# Designing a nanobody against a DUF4168 protein

The target is a DUF4168 domain-containing protein from Acetobacteraceae.

Target sequence: MENDMASFQTGNSGDAQPGSRPDNDMVSRVGVAAGKIALIQQEFTIQAQAETESDAREALAARARADAERAIDEQGISIQDYNAVLTAAETDKDLEQRLLEAAREVI

Starting nanobody, numbered sequentially along the chain: QVQLVESGGGLVQAGGSLRLSCAASGIIRSINYTGWYRQAPGKERELVAGIDSRNGRTYYADSVKGRFTISRDNAKNTVYLQMNSLKPEDTAVYYCAARNILKGPEQYWGQGTQVTVSS

Every structure and binding outcome here is computed, with nothing measured in the laboratory.

## Proline 105 to leucine

Suppose only variants that improve binding are worth keeping. Does this mutation in the binder's CDR3 loop qualify?

Result: It doesn't; predicted binding goes down. Leucine frees a backbone that proline constrains, but neither this variant nor the starting design docks convincingly, so contacts cannot explain the drop.

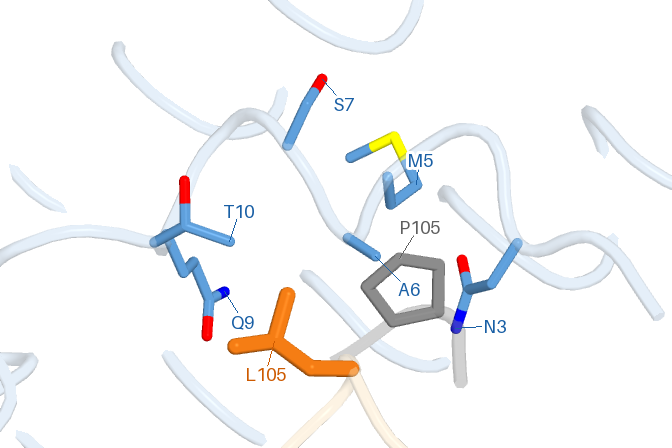
Proline 105 to leucine near target Met5, Ala6 and Gln9, with the old binder overlaid on the new pose (old side chain gray, new orange, target blue). These views use one predicted model apiece and draw its polar contacts as dashes; the text goes by what most predictions agree on, which may be fewer bonds.

## Isoleucine 27 to serine, tyrosine 33 to leucine, leucine 102 to phenylalanine, glycine 104 to valine

Does this variant gain or lose affinity for the target?

Result: It loses predicted affinity. The binder's CDR1 loses bulk at 27 and 33 while CDR3 gains it at 102 and 104. Placement stays uncertain, and no single mutation can be blamed.

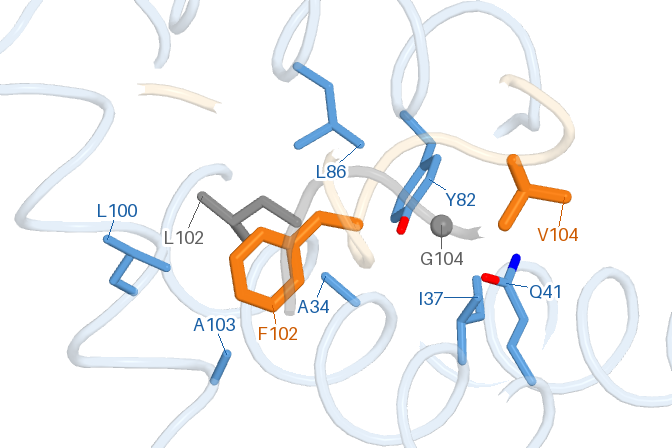
Leucine 102 to phenylalanine and glycine 104 to valine, with target Ile37, Gln41 and Leu100.

## Tyrosine 33 to arginine, aspartate 52 to glutamate, tyrosine 59 to serine, isoleucine 101 to proline

Suppose someone swaps these in across all three binding loops. Would that be an upgrade?

Result: No, a predicted downgrade. The binder gives up two aromatic rings and an isoleucine, all potential packing surfaces, but there is no reliable pose in which to check their role.

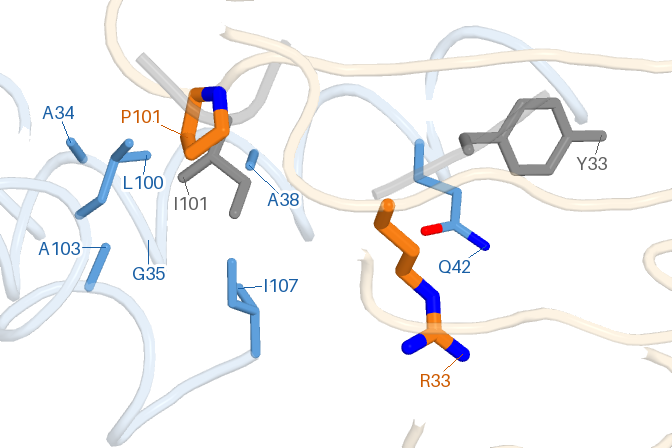
Isoleucine 101 to proline and tyrosine 33 to arginine, with target Ala38, Gln42 and Leu100.

## Arginine 29 to tyrosine, asparagine 32 to leucine, arginine 99 to lysine, glycine 104 to lysine

Does this set qualify as an improvement?

Result: It doesn't; computed binding falls. CDR1 becomes more hydrophobic and CDR3 more positive, yet the binder still finds no definite site.

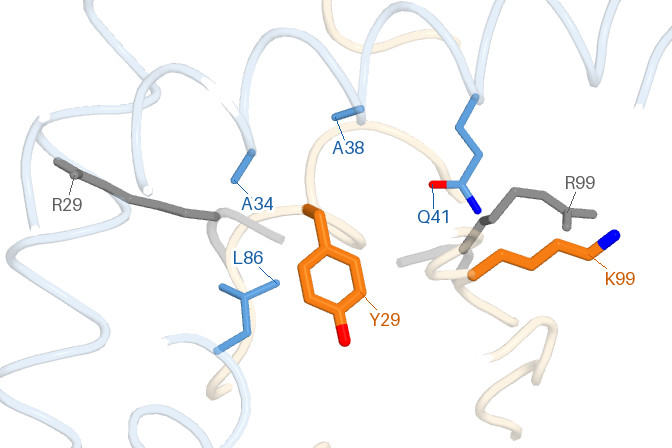
Arginine 29 to tyrosine and arginine 99 to lysine near target Ala38 and Gln41, with the old binder overlaid on the new pose.

## Glycine 104 to leucine

Does this CDR3 mutation gain or lose affinity?

Result: Predicted affinity is lost. Leucine offers hydrophobic surface where glycine has no side chain, but that alone does not settle the binder onto the target.

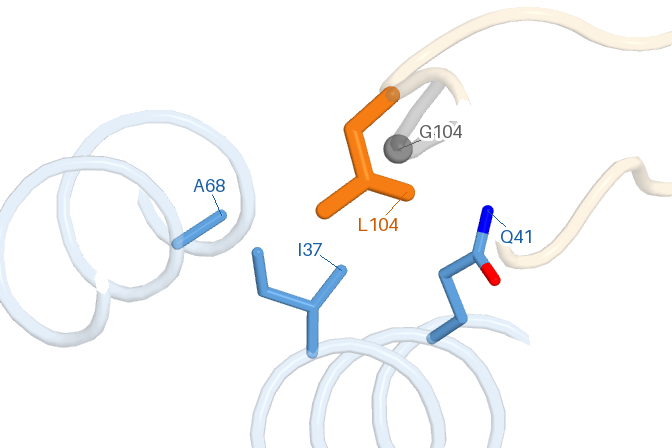
Glycine 104 to leucine near target Ile37, Gln41 and Ala68, with the old binder overlaid on the new pose.

## Arginine 29 to lysine

Would this swap in CDR1 be an upgrade?

Result: No, the model makes it a downgrade. Lysine keeps the charge with fewer hydrogen-bond donors, though the pose is too uncertain to say whether that matters.

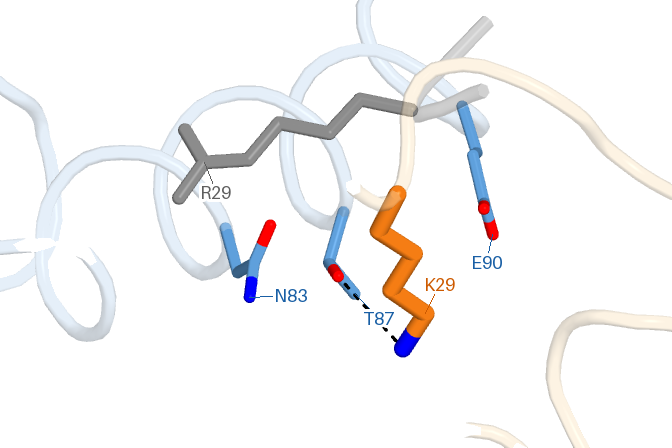
Arginine 29 to lysine near target Asn83, Thr87 and Glu90, with the old binder overlaid on the new pose.

## Glycine 104 to asparagine

Does this mutation earn a place in the design?

Result: It doesn't; predicted binding goes down. A small polar side chain also leaves the docking unresolved. The starting sequence remains the best design so far.

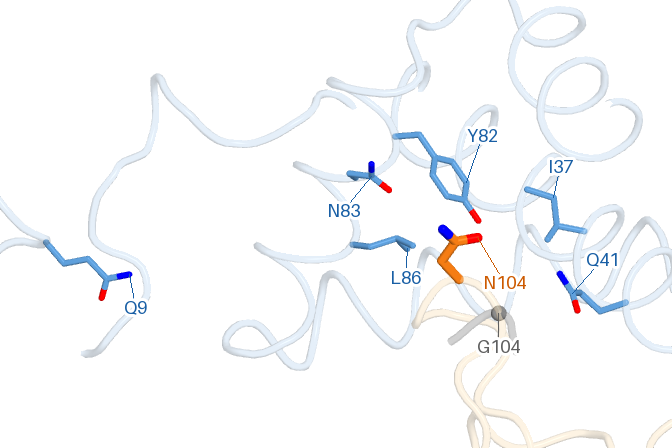
Glycine 104 to asparagine, with target Ile37, Gln41 and Tyr82.

## Glycine 104 to proline

Does this variant gain or lose affinity?

Result: It gains a great deal of predicted affinity and becomes the best design so far. The binder now takes a defined position, with its Pro104 resting against the target's helical Ile37, Ala38 and Gln41. Since leucine and asparagine do not achieve this, the likely advantage is proline's ring, which restricts the CDR3 backbone while offering a compact nonpolar surface.

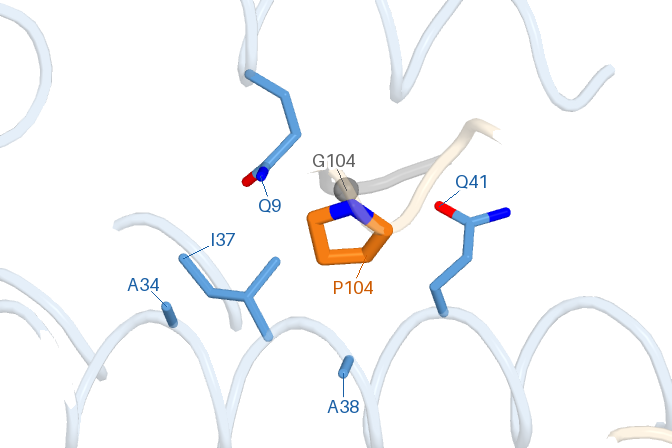
Glycine 104 to proline, with target Ile37, Ala38 and Gln41.

## Arginine 99 to glutamine, proline 105 to alanine, glutamine 107 to isoleucine

Suppose someone adds these CDR3 mutations. Would that be an upgrade?

Result: Yes, a predicted upgrade, and all three carry forward. The binder's Arg99 lies against target Gln41 and hydrogen-bonds to Gln42 and Thr45; the shorter Gln99 instead touches target Ala38 and bonds to its backbone. The backbones of binder Tyr33 and Ser53 now bond to Gln42, perhaps because arginine makes way.

The binder's Pro105 leans on target Met5, Ala6 and Gln9, whereas Ala105 only grazes Gln41. Binder position 107 makes no consistent contact in either form. The credit belongs to the group.

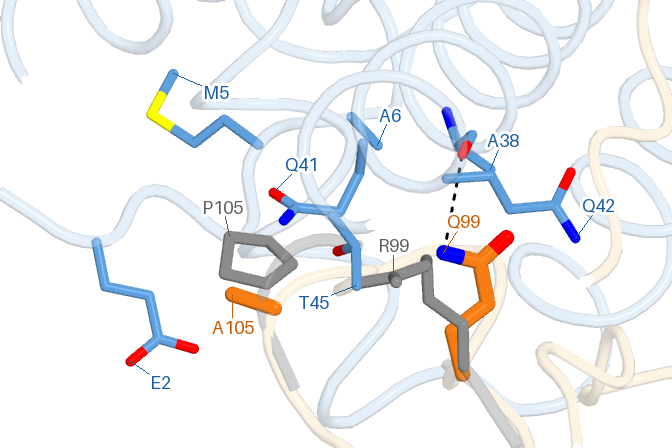
Arginine 99 to glutamine and proline 105 to alanine, with target Met5, Ala38, Gln41 and Gln42.

## Isoleucine 31 to tryptophan, isoleucine 51 to serine, glutamine 99 to tyrosine, proline 104 to phenylalanine

Does this variant qualify as an improvement?

Result: It doesn't; predicted binding drops sharply, and the defined pose disappears. In the best design so far, binder Ile31 bonds through its backbone to target Arg104, binder Ile51 brushes Gln42 and Ile46, and binder Gln99 and Pro104 both sit against Ala38. Large rings may crowd that close fit, and losing proline may loosen CDR3, but these effects cannot be separated.

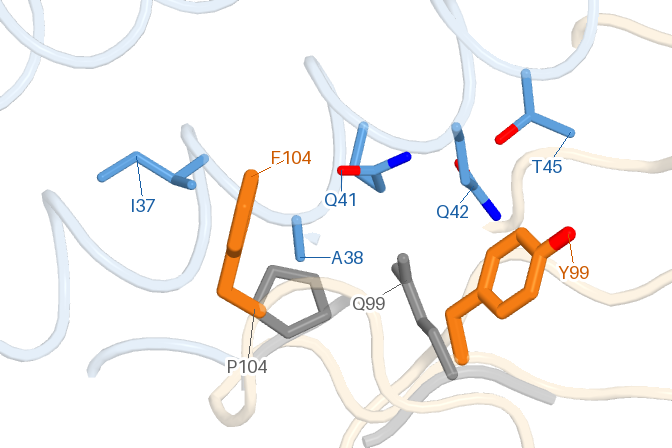
Proline 104 to phenylalanine and glutamine 99 to tyrosine near target Ile37, Ala38 and Gln41, with the variant overlaid on the earlier pose.

## Arginine 29 to lysine, asparagine 32 to histidine, aspartate 52 to leucine, leucine 102 to glycine

Does this combination gain or lose affinity?

Result: It loses much of its predicted affinity and no longer docks reliably. Beforehand, binder Arg29 contacts target Arg104, and binder Asn32 skims target Gln42 and Ile107. Replacing binder Asp52 removes a like charge near target Glu43, which should help. However, glycine strips away the side chain with which binder Leu102 covers target Leu99 and Leu100, a plausible contributor to the loss.

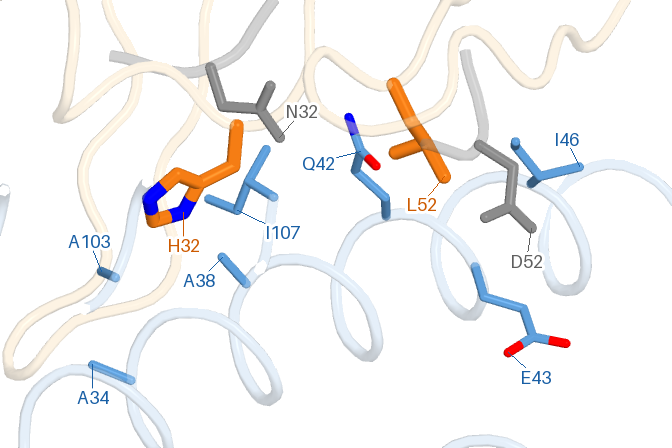
Aspartate 52 to leucine and asparagine 32 to histidine near target Gln42, Glu43 and Ile107, with the variant overlaid on the earlier pose.

## Arginine 29 to serine, tyrosine 33 to phenylalanine, aspartate 52 to asparagine, arginine 54 to valine

Would these CDR1 and CDR2 swaps be an upgrade?

Result: Yes, an upgrade in computed binding, and the new best design so far. The binder's Ser29 keeps the backbone hydrogen bond to target Arg104 without pressing one positive side chain against another. Binder Asn52 sheds the negative charge near target Glu43 and bonds to Gln42, while binder Phe33 packs against Gln42 in place of tyrosine's backbone bond. Binder Arg54's contact with target Leu39 and salt bridge to Glu43 give way to Val54 resting on target Arg104 and Ile107.

Elsewhere, binder Asn32 gains hydrogen bonds to target Gln42 and the Ala38 backbone, and binder Leu47 a backbone bond to Gln49. Binder Ile31 and Ser53 lose their backbone bonds, and Tyr59 leaves target Gln49. Reduced charge repulsion may explain the net gain, though no mutation is tested alone.

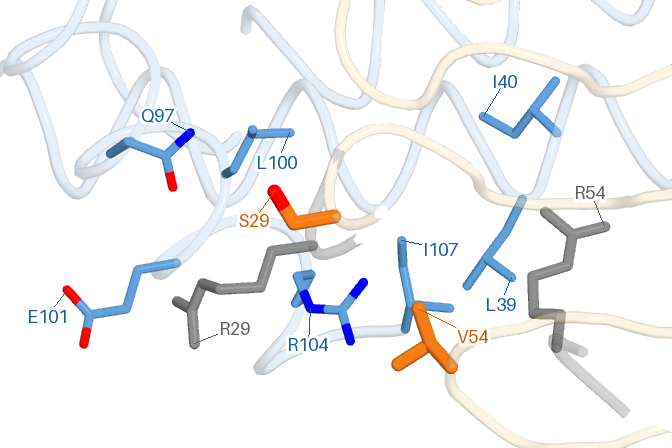
Arginine 29 to serine and arginine 54 to valine, with target Leu39, Leu100, Arg104 and Ile107.

## Leucine 102 to valine

Is this CDR3 mutation one to keep?

Result: It isn't; predicted binding goes down. Valine still touches target Leu99 and Leu100, but binder Asn32 loses its hydrogen bond to target Gln42. The shorter side chain may fit the hydrophobic patch less well and shift the neighboring loop.

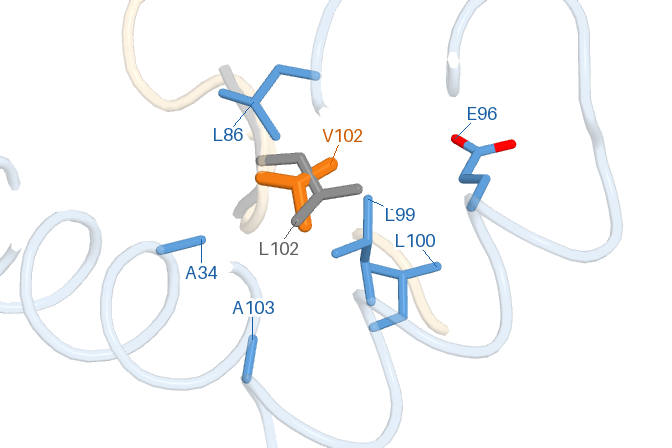
Leucine 102 to valine, with target Leu86, Leu99 and Leu100.

## Serine 29 to threonine, leucine 102 to threonine, proline 104 to leucine

Does this variant gain or lose affinity?

Result: It suffers a large predicted loss, and the binder sits differently. Binder position 29 trades its backbone bond to target Arg104 for a glancing touch on Glu96. Binder 102 moves from target Leu99 and Leu100 to Leu86, and binder 104 from Gln41 to Ile37 and Ala68. Removing both the hydrophobic anchor and the stiffening proline probably unseats CDR3.

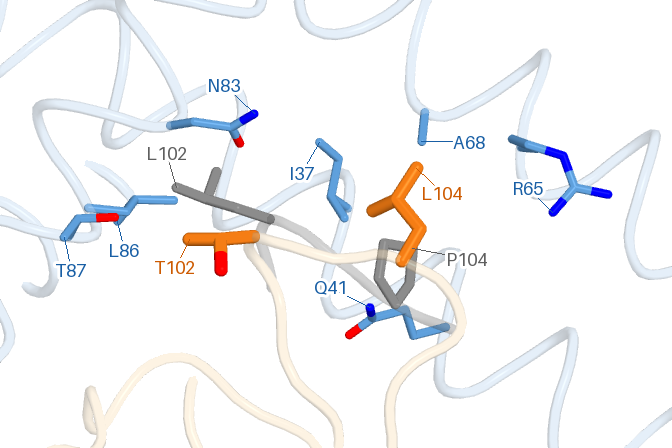
Leucine 102 to threonine and proline 104 to leucine near target Ile37, Ala68 and Leu86, with the old binder overlaid on the new pose.

## Asparagine 32 to tyrosine, phenylalanine 33 to histidine, valine 54 to glutamine, asparagine 55 to valine

Suppose someone swaps in these four. Would that be an upgrade?

Result: No, a steep predicted downgrade. Binder Tyr32 keeps asparagine's contacts with target Ala38 and reaches Ile107, but drops the bond to Gln42, against which binder His33 still packs. Binder Gln54 holds target Ile107 but lets go of Arg104. Binder Val55 cannot make asparagine's hydrogen bond to the Ile107 backbone and hardly meets that residue.

Binder Pro104 gains contact with target Ala38, while binder Leu47 and Gln99 stop packing on Gln49 and Gln41, respectively. The lost asparagine bonds are plausible, but unisolated, causes.

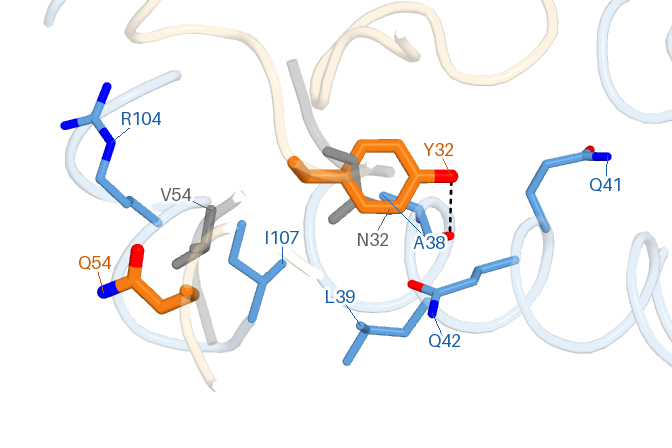
Asparagine 32 to tyrosine and valine 54 to glutamine, with target Ala38, Gln42, Arg104 and Ile107.

## Isoleucine 31 to tyrosine

Does this CDR1 mutation qualify as an improvement?

Result: It doesn't; modelled binding falls. Either side chain only brushes target Arg104, yet with tyrosine, binder Asn32 loses its bonds to target Ala38 and Gln42, and binder Val54 leaves Arg104. The ring seems to disturb the loops indirectly.

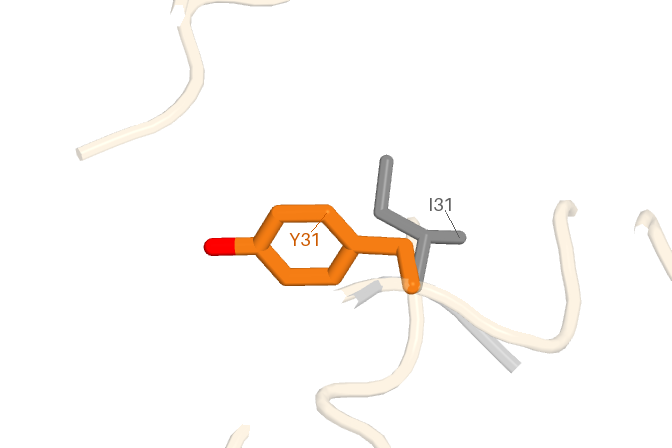
Isoleucine 31 to tyrosine, with no target residue close enough to be drawn.

## What this target wants from a binder

The best design overall carries Ser29, Phe33, Asn52, Val54, Gln99, Pro104, Ala105 and Ile107. It has a confidently modelled interface and far better predicted binding than the start.

Final sequence: QVQLVESGGGLVQAGGSLRLSCAASGIISSINFTGWYRQAPGKERELVAGINSVNGRTYYADSVKGRFTISRDNAKNTVYLQMNSLKPEDTAVYYCAAQNILKPAEIYWGQGTQVTVSS

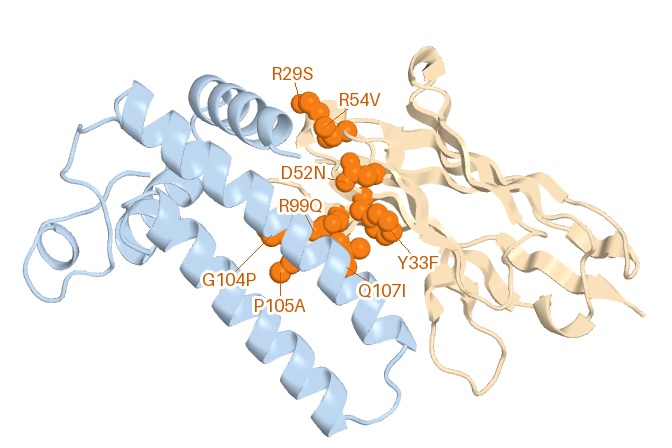
The final complex, target pale blue and binder pale orange, with side chains that differ from the start as orange spheres.

In CDR3, the predictions favor a rigid proline at binder 104, beside Gln99 on target Gln41. They favor leucine at binder 102 over target Leu99 and Leu100, with binder Ile101 extending the hydrophobic contact to target Arg104 and Ile107. These two preferences, proline and leucine, have direct support from single mutations.

Around target Gln42, the predictions favor neutral amides at binder 32 and 52, with Phe33 packed alongside. The target's Arg104 and terminal Ile107 are met by binder Ser29's backbone, compact Val54 and hydrogen-bonding Asn55. Binder Leu47 and Tyr59 cover target Ile46, and salt bridges join binder Glu44 to target Arg57 and binder Lys103 to target Glu90, though these contacts are not individually tested.

The predictions disfavor replacing binder Pro104, shortening Leu102 or putting an aromatic ring at 31. More tentatively, they argue against bulky rings at binder 32 and 99, and against like charges facing target Glu43 or Arg104.